# Mutations in a nanobody against a bacterial plasmid stabilization protein

The target is a bacterial plasmid stabilization protein: MIQLVWTHTFARTARRFLKRTPHLRGEFEHTLRQLEEDPSHPKLRLHPLKGKLAGKHAVSLTYSHRIVLILALEDDQIILLDVGTHDQAYR

The starting nanobody, numbered sequentially along its chain: QVQLQESGGGLVQAGGSLRLSCAASGSSISDSVMGWYRQAPGKQREFVAISTDVITFYAGSVKGRFTISRDNAKNTVYLQMNSLEPEDTAVYYCNVQEGARRYWGQGTQVTVSA

Co-folded model of the target and the binder:
């Protein structure tokens, strides 16, 4: 089973995100569970990021929201970095 | 600066329960991100649970057995651990994040015998 690593930044941005969009809490938790079970699941739409975010990946949370992460699968880990909208997640 | 003191660890049989406490001093935890992590001998520290004012999330390996809670009036976070298994044996660390700063406790040993 994949271990999710909550970075300081992710913990802070997740808190902010869910205070502003509390109706998405269920989808947020479900997406994190899917990452633990199978990060390659088609619903996640896992994909590498480019440019200044090269080396990172994103998965879809909703149509307009994404989770930014690093895959460290040699250690059975996924490092959670950020959550937010397209404009917030690509910084 | 925040100081953290964990307590409540010990030796317990498989199937048993323990309640860990983490008392904070030096700052209020009401707006803080609180978490529990654990480290077994020879392994990396791993996430157990996190709590904020809007979300609680557990590692899949402990979901349904462990419950994180907080008492802001006592400036304390708890980890209730039920249905303990030998694989839960580790040093358990409390973590508080306040803004960009992270604070760790010294840890409390939990040992689960078969």
């Amino acid at each position: 089973m994949i271990q999710l690593v909550w970075t300081h930044t992710f913990a802070r941005t997740a808190r902010r995100f869910l205070k502003r969009t509390p109706h998405l809490r269920g989808e947020f938790e479900h997406t994190l569970r899917q990452l633990e079970e199978d990060p390659s699941h088609p619903k996640l739409r896992l994909h590498p990021l480019k440019g200044k975010l090269a080396g990172k990946h994103a998965v879809s949370l909703t149509y307009s929201h994404r989770i930014v992460l690093i895959l460290a699968l040699e250690d059975d880990q996924i490092i959670l970095l950020d959550v937010g909208t397209h404009d917030q997640a690509y910084r | 600066q925040v100081q953290l003191q964990e307590s409540g660890g010990g030796l317990v049989q498989a199937g048993g329960s323990l309640r860990l406490s983490c008392a904070a001093s030096g700052s209020s935890i009401s707006d803080s991100v609180m978490g529990w992590y654990r480290q077994a001998p020879g392994k990396q520290r791993e996430f157990v649970a996190i709590s904020t004012d809007v979300i609680t999330f557990y590692a899949g390996s402990v979901k349904g057995r462990f419950t994180i809670s907080r008492d802001n009036a006592k400036n304390t976070v708890y980890l209730q651990m039920n249905s303990l298994e030998p694989e839960d044996t580790a040093v358990y660390y409390c973590n508080v994040q306040e803004g960009a700063r992270r604070y760790w406790g010294q840890g409390t040993q939990v040992t689960v015998s078969a």

None of these binders has been made or assayed; all structures and binding effects are predictions.

Mutant 1. F57L changes a binder CDR2 residue whose ring lies against target L4, W6, E29, L32 and R33. On this prediction, the mutation makes binding weaker, so the starting sequence remains the working design. The mutant cannot be placed on the target with confidence. Leucine keeps the hydrophobic character, but probably lacks the broad, flat face needed to cover this patch.

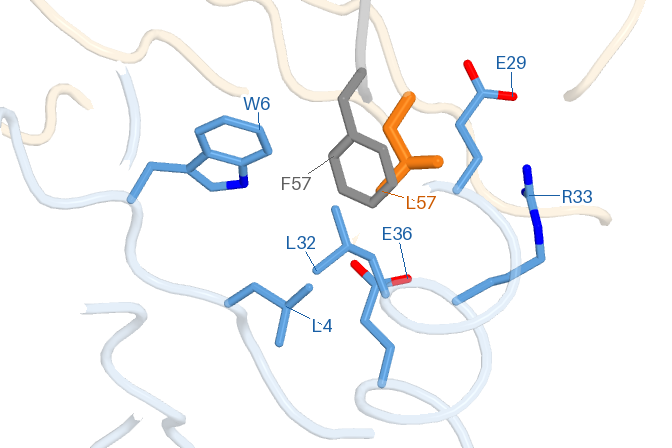
F57L beside target L4, W6, E29, L32, R33 and E36, with the old side chain in gray, the new one in orange and target residues in blue. The close-ups each come from a single predicted structure, whose polar contacts are dashed; the text goes by what most predictions agree on, which may be fewer bonds.

Mutant 2. V54T alters a CDR2 valine that rests against target R15, L18 and K19. Predicted affinity is compromised, and the valine stays. No reliable bound arrangement emerges. Threonine has nearly the shape of valine, so the likely cost is putting a hydroxyl against a leucine and the hydrocarbon stems of the basic side chains.

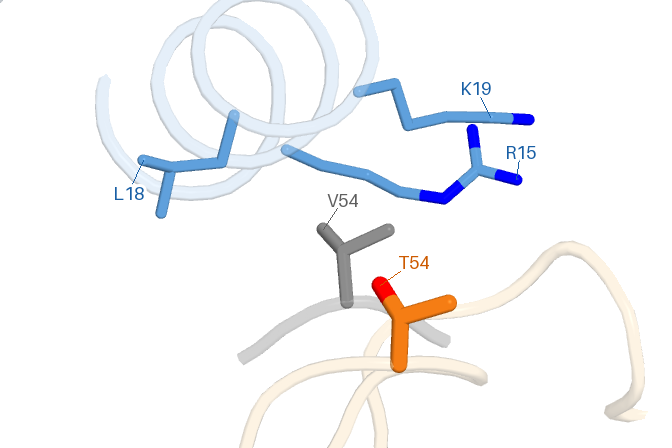
V54T, laid onto the earlier design's pose, with target R15, L18 and K19.

Mutant 3. I55F replaces a CDR2 isoleucine that touches target L18 and F28. By the model's reckoning, this mutant is a much stronger binder, and it becomes the working design. The ring keeps L18, gives up F28 and reaches target W6, A14, R15 and R25, while binder K63 gains a salt bridge to target E29. The larger aromatic side chain appears to fill the space between the target's W6 strand and the neighboring helix more completely.

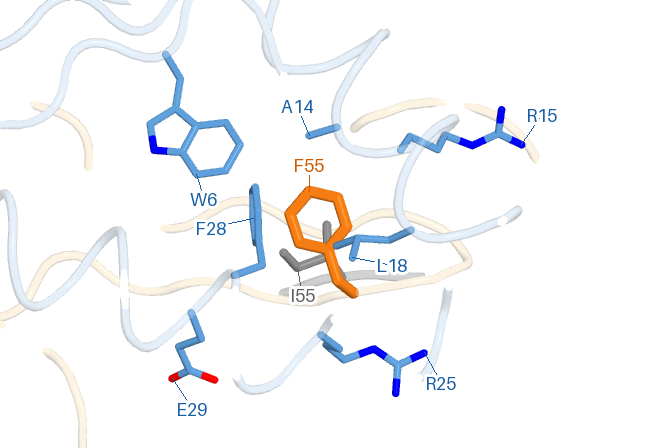
I55F among target W6, A14, R15, L18, R25, F28 and E29.

Mutant 4. D53T removes a CDR2 carboxylate that forms salt bridges with target R15 and K19. Introduced into the working design, it produces a large loss in predicted binding and is dropped. The model finds no convincing way to seat the mutant. Neutral threonine cannot balance these positive charges, which suggests that the aspartate helps anchor the loop to the helix.

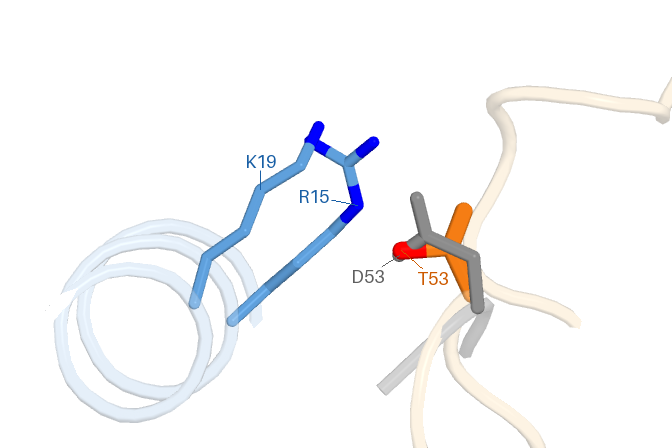
D53T, superimposed on the earlier design's pose, with target R15 and K19.

Mutant 5. F55L puts an aliphatic side chain where the binder's ring contacts target W6, A14, R15, L18 and R25. Should this mutation be made, recognition of the target is expected to deteriorate sharply, so F55 stays. Leucine keeps W6 and L18 but meets target F28 and E29 in place of the others, and the salt bridge from binder K63 to E29 disappears. Its resemblance to the original isoleucine suggests that ring shape matters here in addition to hydrophobicity.

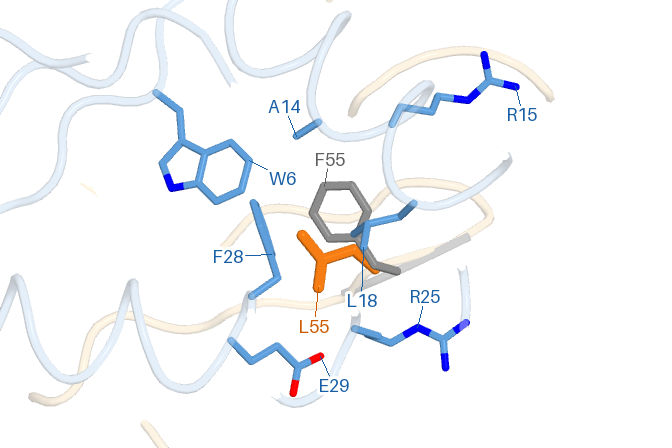
F55L among target W6, A14, R15, L18, R25, F28 and E29.

Mutant 6. F57W enlarges the binder ring that sits against target L4, W6, E29, L32 and R33. If it is applied, computed binding goes down steeply, and the working design keeps F57. Tryptophan holds all of these contacts except L4. Elsewhere, binder F55 loses target R25, binder G60 loses its backbone hydrogen bond to target E36, and binder K63 loses its salt bridge to target E29. The bulkier ring probably pushes the surrounding interface out of register.

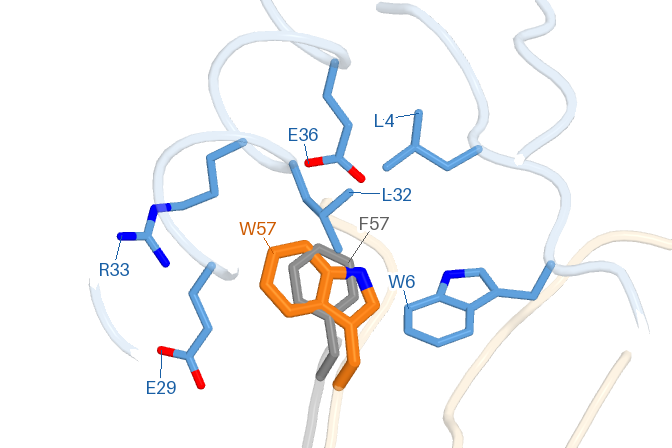
F57W beside target L4, W6, E29, L32, R33 and E36.

Mutant 7. F55Y, G99N and R102Y come together. Binder F55 contacts target W6, A14, R15, L18 and R25; in CDR3, G99 grazes target H8 and R12, and R102 hydrogen-bonds to the target W6 backbone. On this prediction, the combination makes binding weaker, and none of it is kept. Y55 loses R25 but adds a hydrogen bond to the target A11 backbone, N99 has no lasting contact, and Y102 leans on H8. Binder V54 gains contact with target L18, while binder D53 loses its salt bridge to target K19. Burying a hydroxyl at position 55 may be costly, but the loss cannot be assigned to any one mutation.

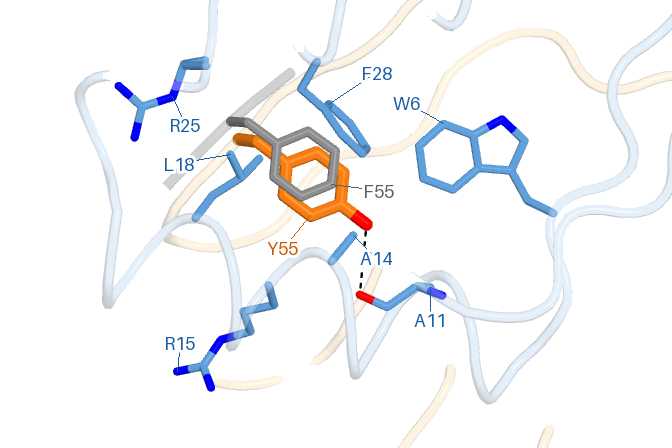
F55Y among target W6, A11, A14, R15, L18, R25 and F28.

Mutant 8. G99E adds an acidic side chain to the CDR3 glycine that brushes target H8 and R12. Predicted affinity is essentially unaltered, and G99 stays. The glutamate hydrogen-bonds to H8 through its backbone, while binder D53 loses its bridge to target K19 and binder F55 loses target R25. The new carboxylate finds no partner, which may be why it brings no benefit.

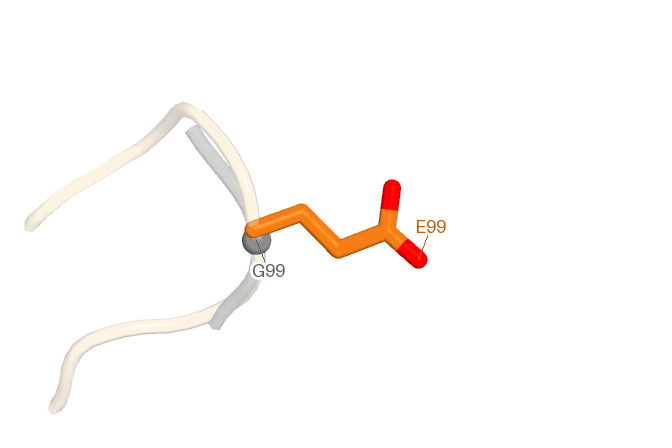
G99E on the binder, with no target residue close enough to be drawn.

Mutant 9. Y58E changes a CDR2 residue whose backbone hydrogen-bonds to target R33. By the model's reckoning, the mutant binds much more strongly than the working design, and it takes over that role. The backbone bond persists, and binder K63 now lies against R33. Direct contacts explain little of so large a gain. A plausible cause is electrostatic: an acid here would complement R33 and ease its repulsion of the nearby K63.

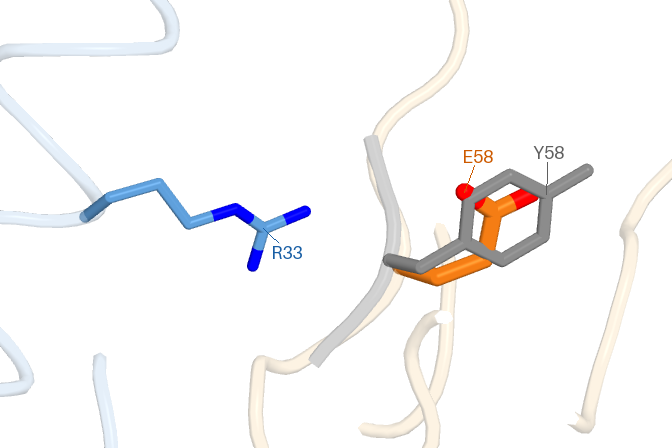
Y58E next to target R33.

Mutant 10. F57Y adds a hydroxyl to the binder ring that contacts target L4, W6, E29, L32 and R33. Introduced into the working design, it produces about no net change in predicted binding and is not adopted. Tyrosine loses L4, keeps the rest, and hydrogen-bonds to target R33 and E36. A ring of the same size seems to preserve the fit, while the new bonds may only repay the cost of taking the hydroxyl out of water.

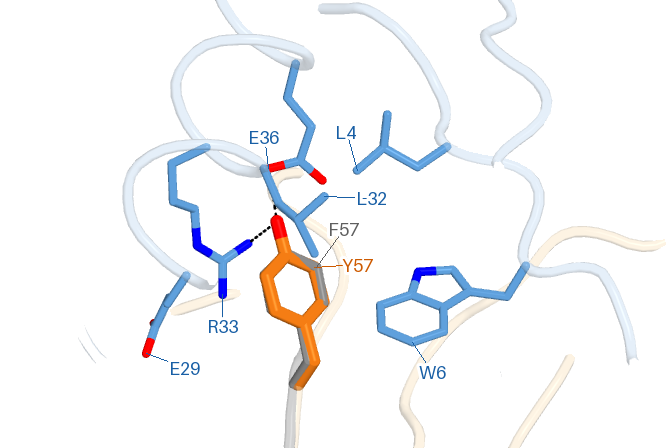
F57Y beside target L4, W6, E29, L32, R33 and E36.

Mutant 11. R102Q neutralizes a CDR3 arginine that hydrogen-bonds to the target W6 backbone and rests on target H8. Should it be made, recognition is expected to continue much as before, and the working design is unchanged. Glutamine keeps the H8 contact without the hydrogen bond, and binder K63 loses its salt bridge to target E29. Neither lost interaction appears essential in this setting.

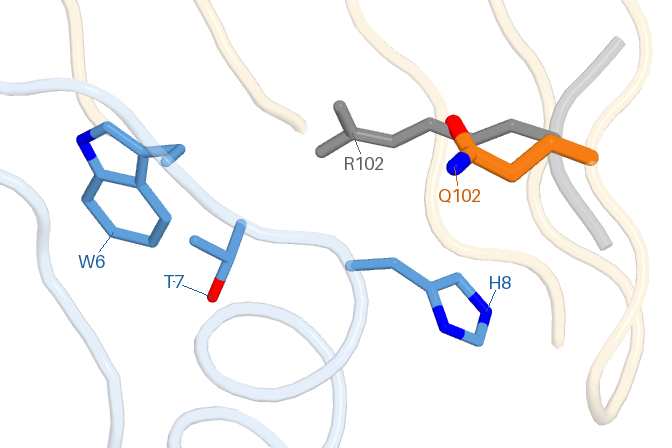
R102Q near target W6, T7 and H8.

Mutant 12. F55D places a short acid where the binder's ring meets target W6, A14, R15 and L18. If it is applied, computed binding falls a long way, so F55 is retained. The mutant has no dependable placement on the target. Although R15 offers a positive charge nearby, aspartate probably leaves the hydrophobic space unfilled and is costly to bury.

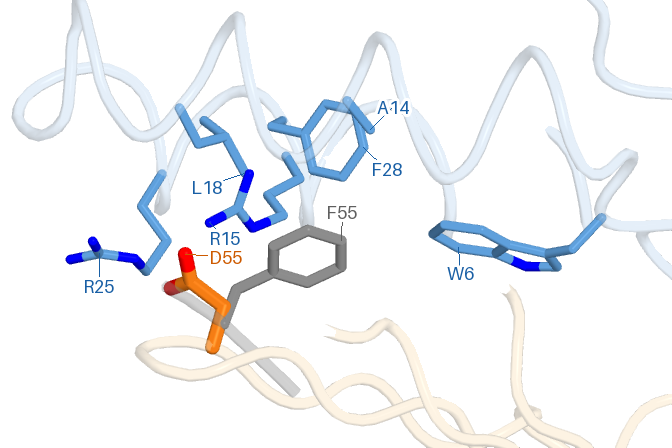
F55D, laid onto the earlier design's pose, with target W6, A14, R15, L18, R25 and F28.

Mutant 13. A100S adds a hydroxyl to a CDR3 alanine that only skims target H8. On this prediction, the mutation makes binding no different to speak of, and A100 stays. Serine makes the same marginal contact. The position seems too peripheral for such a small change to register.

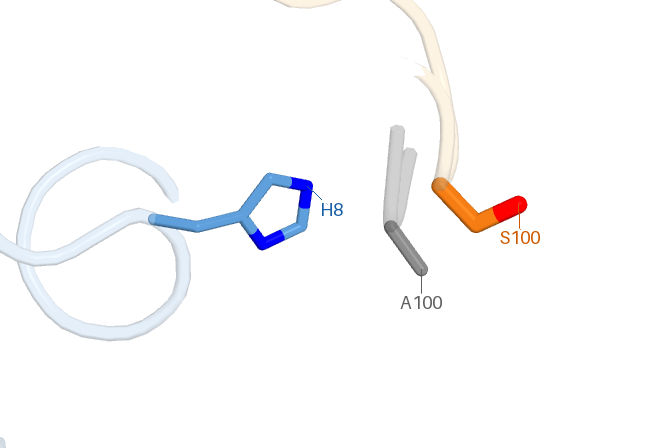
A100S near target H8.

Mutant 14. R102K keeps the positive charge of the binder arginine that contacts target H8 and hydrogen-bonds to the target W6 backbone. Modelled affinity is about unaltered, and the mutation is not carried forward. Lysine makes no persistent contact, and binder D53 loses its salt bridge to target K19. Together with R102Q, this suggests that the arginine's contacts contribute little.

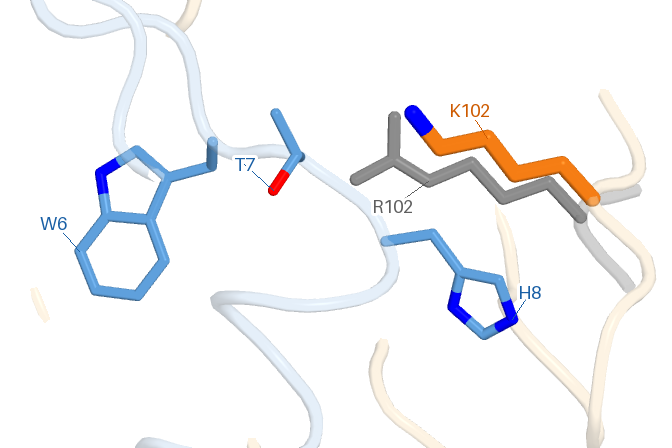
R102K near target W6, T7 and H8.

Mutant 15. V33I in CDR1 is combined with R101A and R102T in CDR3. Binder V33 lightly brushes target A11 and R15, R101 has no stable contact, and R102 touches target H8 and hydrogen-bonds to the target W6 backbone. By the model's reckoning, this mutant is a stronger binder, and all three mutations enter the working design. I33 sits against target A11, R12 and R15, while A101 and T102 only graze H8. Binder D53 loses its bridge to target K19, and binder F57 loses target L4. Isoleucine's extra carbon may close a gap against the helix, and removing arginines may reduce repulsion from this basic surface, but no mutant separates these effects.

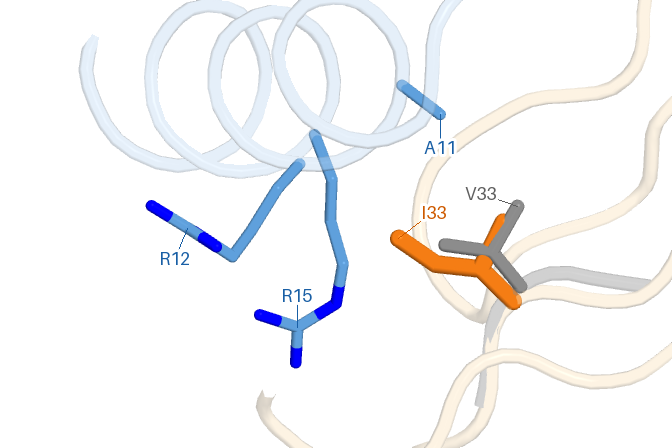
V33I beside target A11, R12 and R15.

Mutant 16. A100S now falls between binder A101 and T102, where the alanine still just reaches target H8. Introduced into this working design, it produces no appreciable change in predicted binding and is left out. Serine's contact with H8 is equally faint, so the altered neighbors apparently give its hydroxyl nothing new to do.

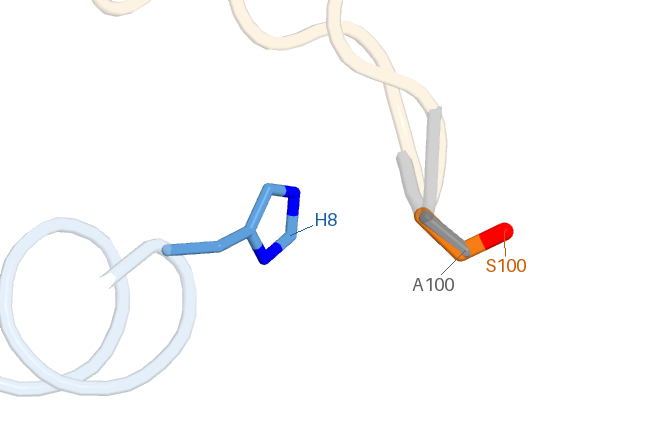
A100S with target H8.

Mutant 17. E58W puts a large aromatic side chain on the binder residue whose backbone hydrogen-bonds to target R33. Should it be made, recognition is predicted to deteriorate greatly, so E58 stays. The backbone bond survives, and the contacts do not account for the loss. Tyrosine and tryptophan both fare far worse than glutamate here, which supports the inference that negative charge near R33 matters.

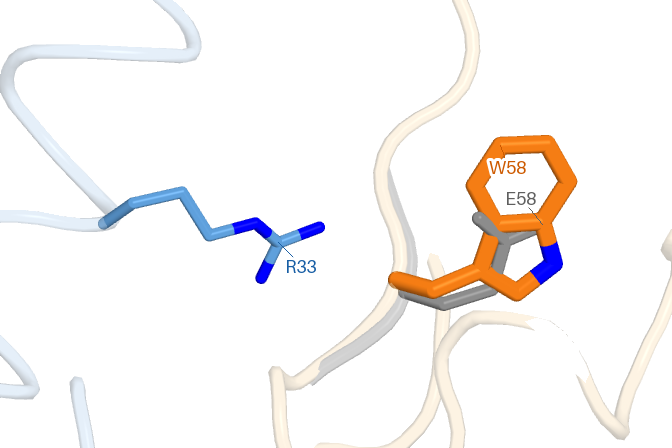
E58W next to target R33.

Mutant 18. V54M lengthens a binder side chain that lies against target R15, L18 and K19, at a position that also makes a backbone hydrogen bond to target R25. If it is applied, computed binding stays roughly flat, and V54 is kept. Methionine preserves all these interactions, and binder F57 regains target L4. Set beside V54T, this suggests that nonpolar character matters more here than exact shape.

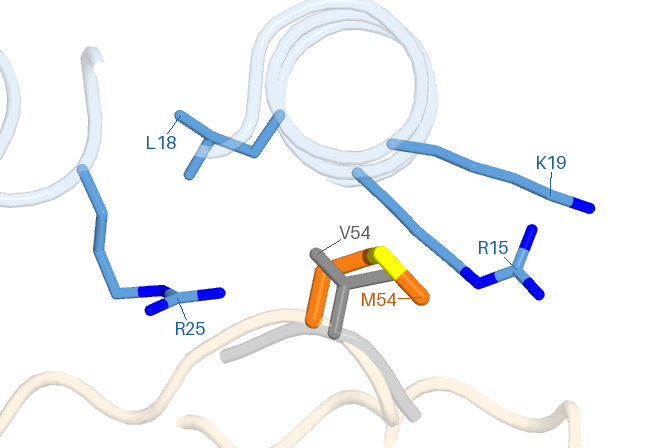
V54M beside target R15, L18, K19 and R25.

The best design overall is mutant 15, which carries V33I, I55F, Y58E, R101A and R102T relative to the start. It is predicted to bind far better than the starting nanobody, and its interface is modelled with confidence.

Its sequence is: QVQLQESGGGLVQAGGSLRLSCAASGSSISDSIMGWYRQAPGKQREFVAISTDVFTFEAGSVKGRFTISRDNAKNTVYLQMNSLEPEDTAVYYCNVQEGAATYWGQGTQVTVSA

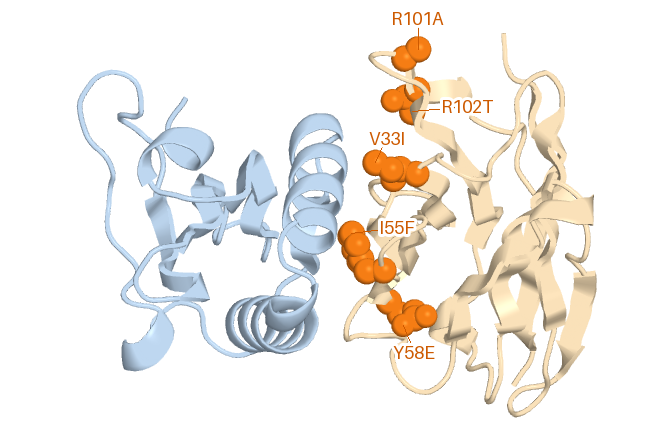
The whole final complex, with the target in pale blue, the binder in pale orange and the side chains that differ from the start as orange spheres.

The predictions favor an interface carried by CDR2, with aromatic rings at binder positions 55 and 57 that both touch target W6. Position 55 does best with phenylalanine, which also reaches target A14, R15 and L18; isoleucine, leucine and aspartate are much poorer, and tyrosine appears only in an unfavorable combination. Position 57 accepts phenylalanine or tyrosine against target E29, L32 and R33, but neither the smaller leucine nor the larger tryptophan. Position 54 favors a nonpolar side chain, valine or methionine, over threonine.

Around this core, the predictions favor acids facing the target's basic residues: binder D53 by target R15, and binder E58 by target R33. The additional salt bridge from D53 to target K19 appears dispensable. Binder I33 against the target helix is favored as part of a set with A101 and T102. Binder F47 and I50 also contact target W6, Q97 holds target H8, and framework residues Q44, E46, G60 and K63 extend the interface, although no mutant tests these positions.

Single mutations at binder positions 99, 100 and 102 make little predicted difference. The changes to avoid are in CDR2: removing either acid, making position 54 polar, replacing either ring with a nonaromatic side chain, or enlarging the ring system at position 57.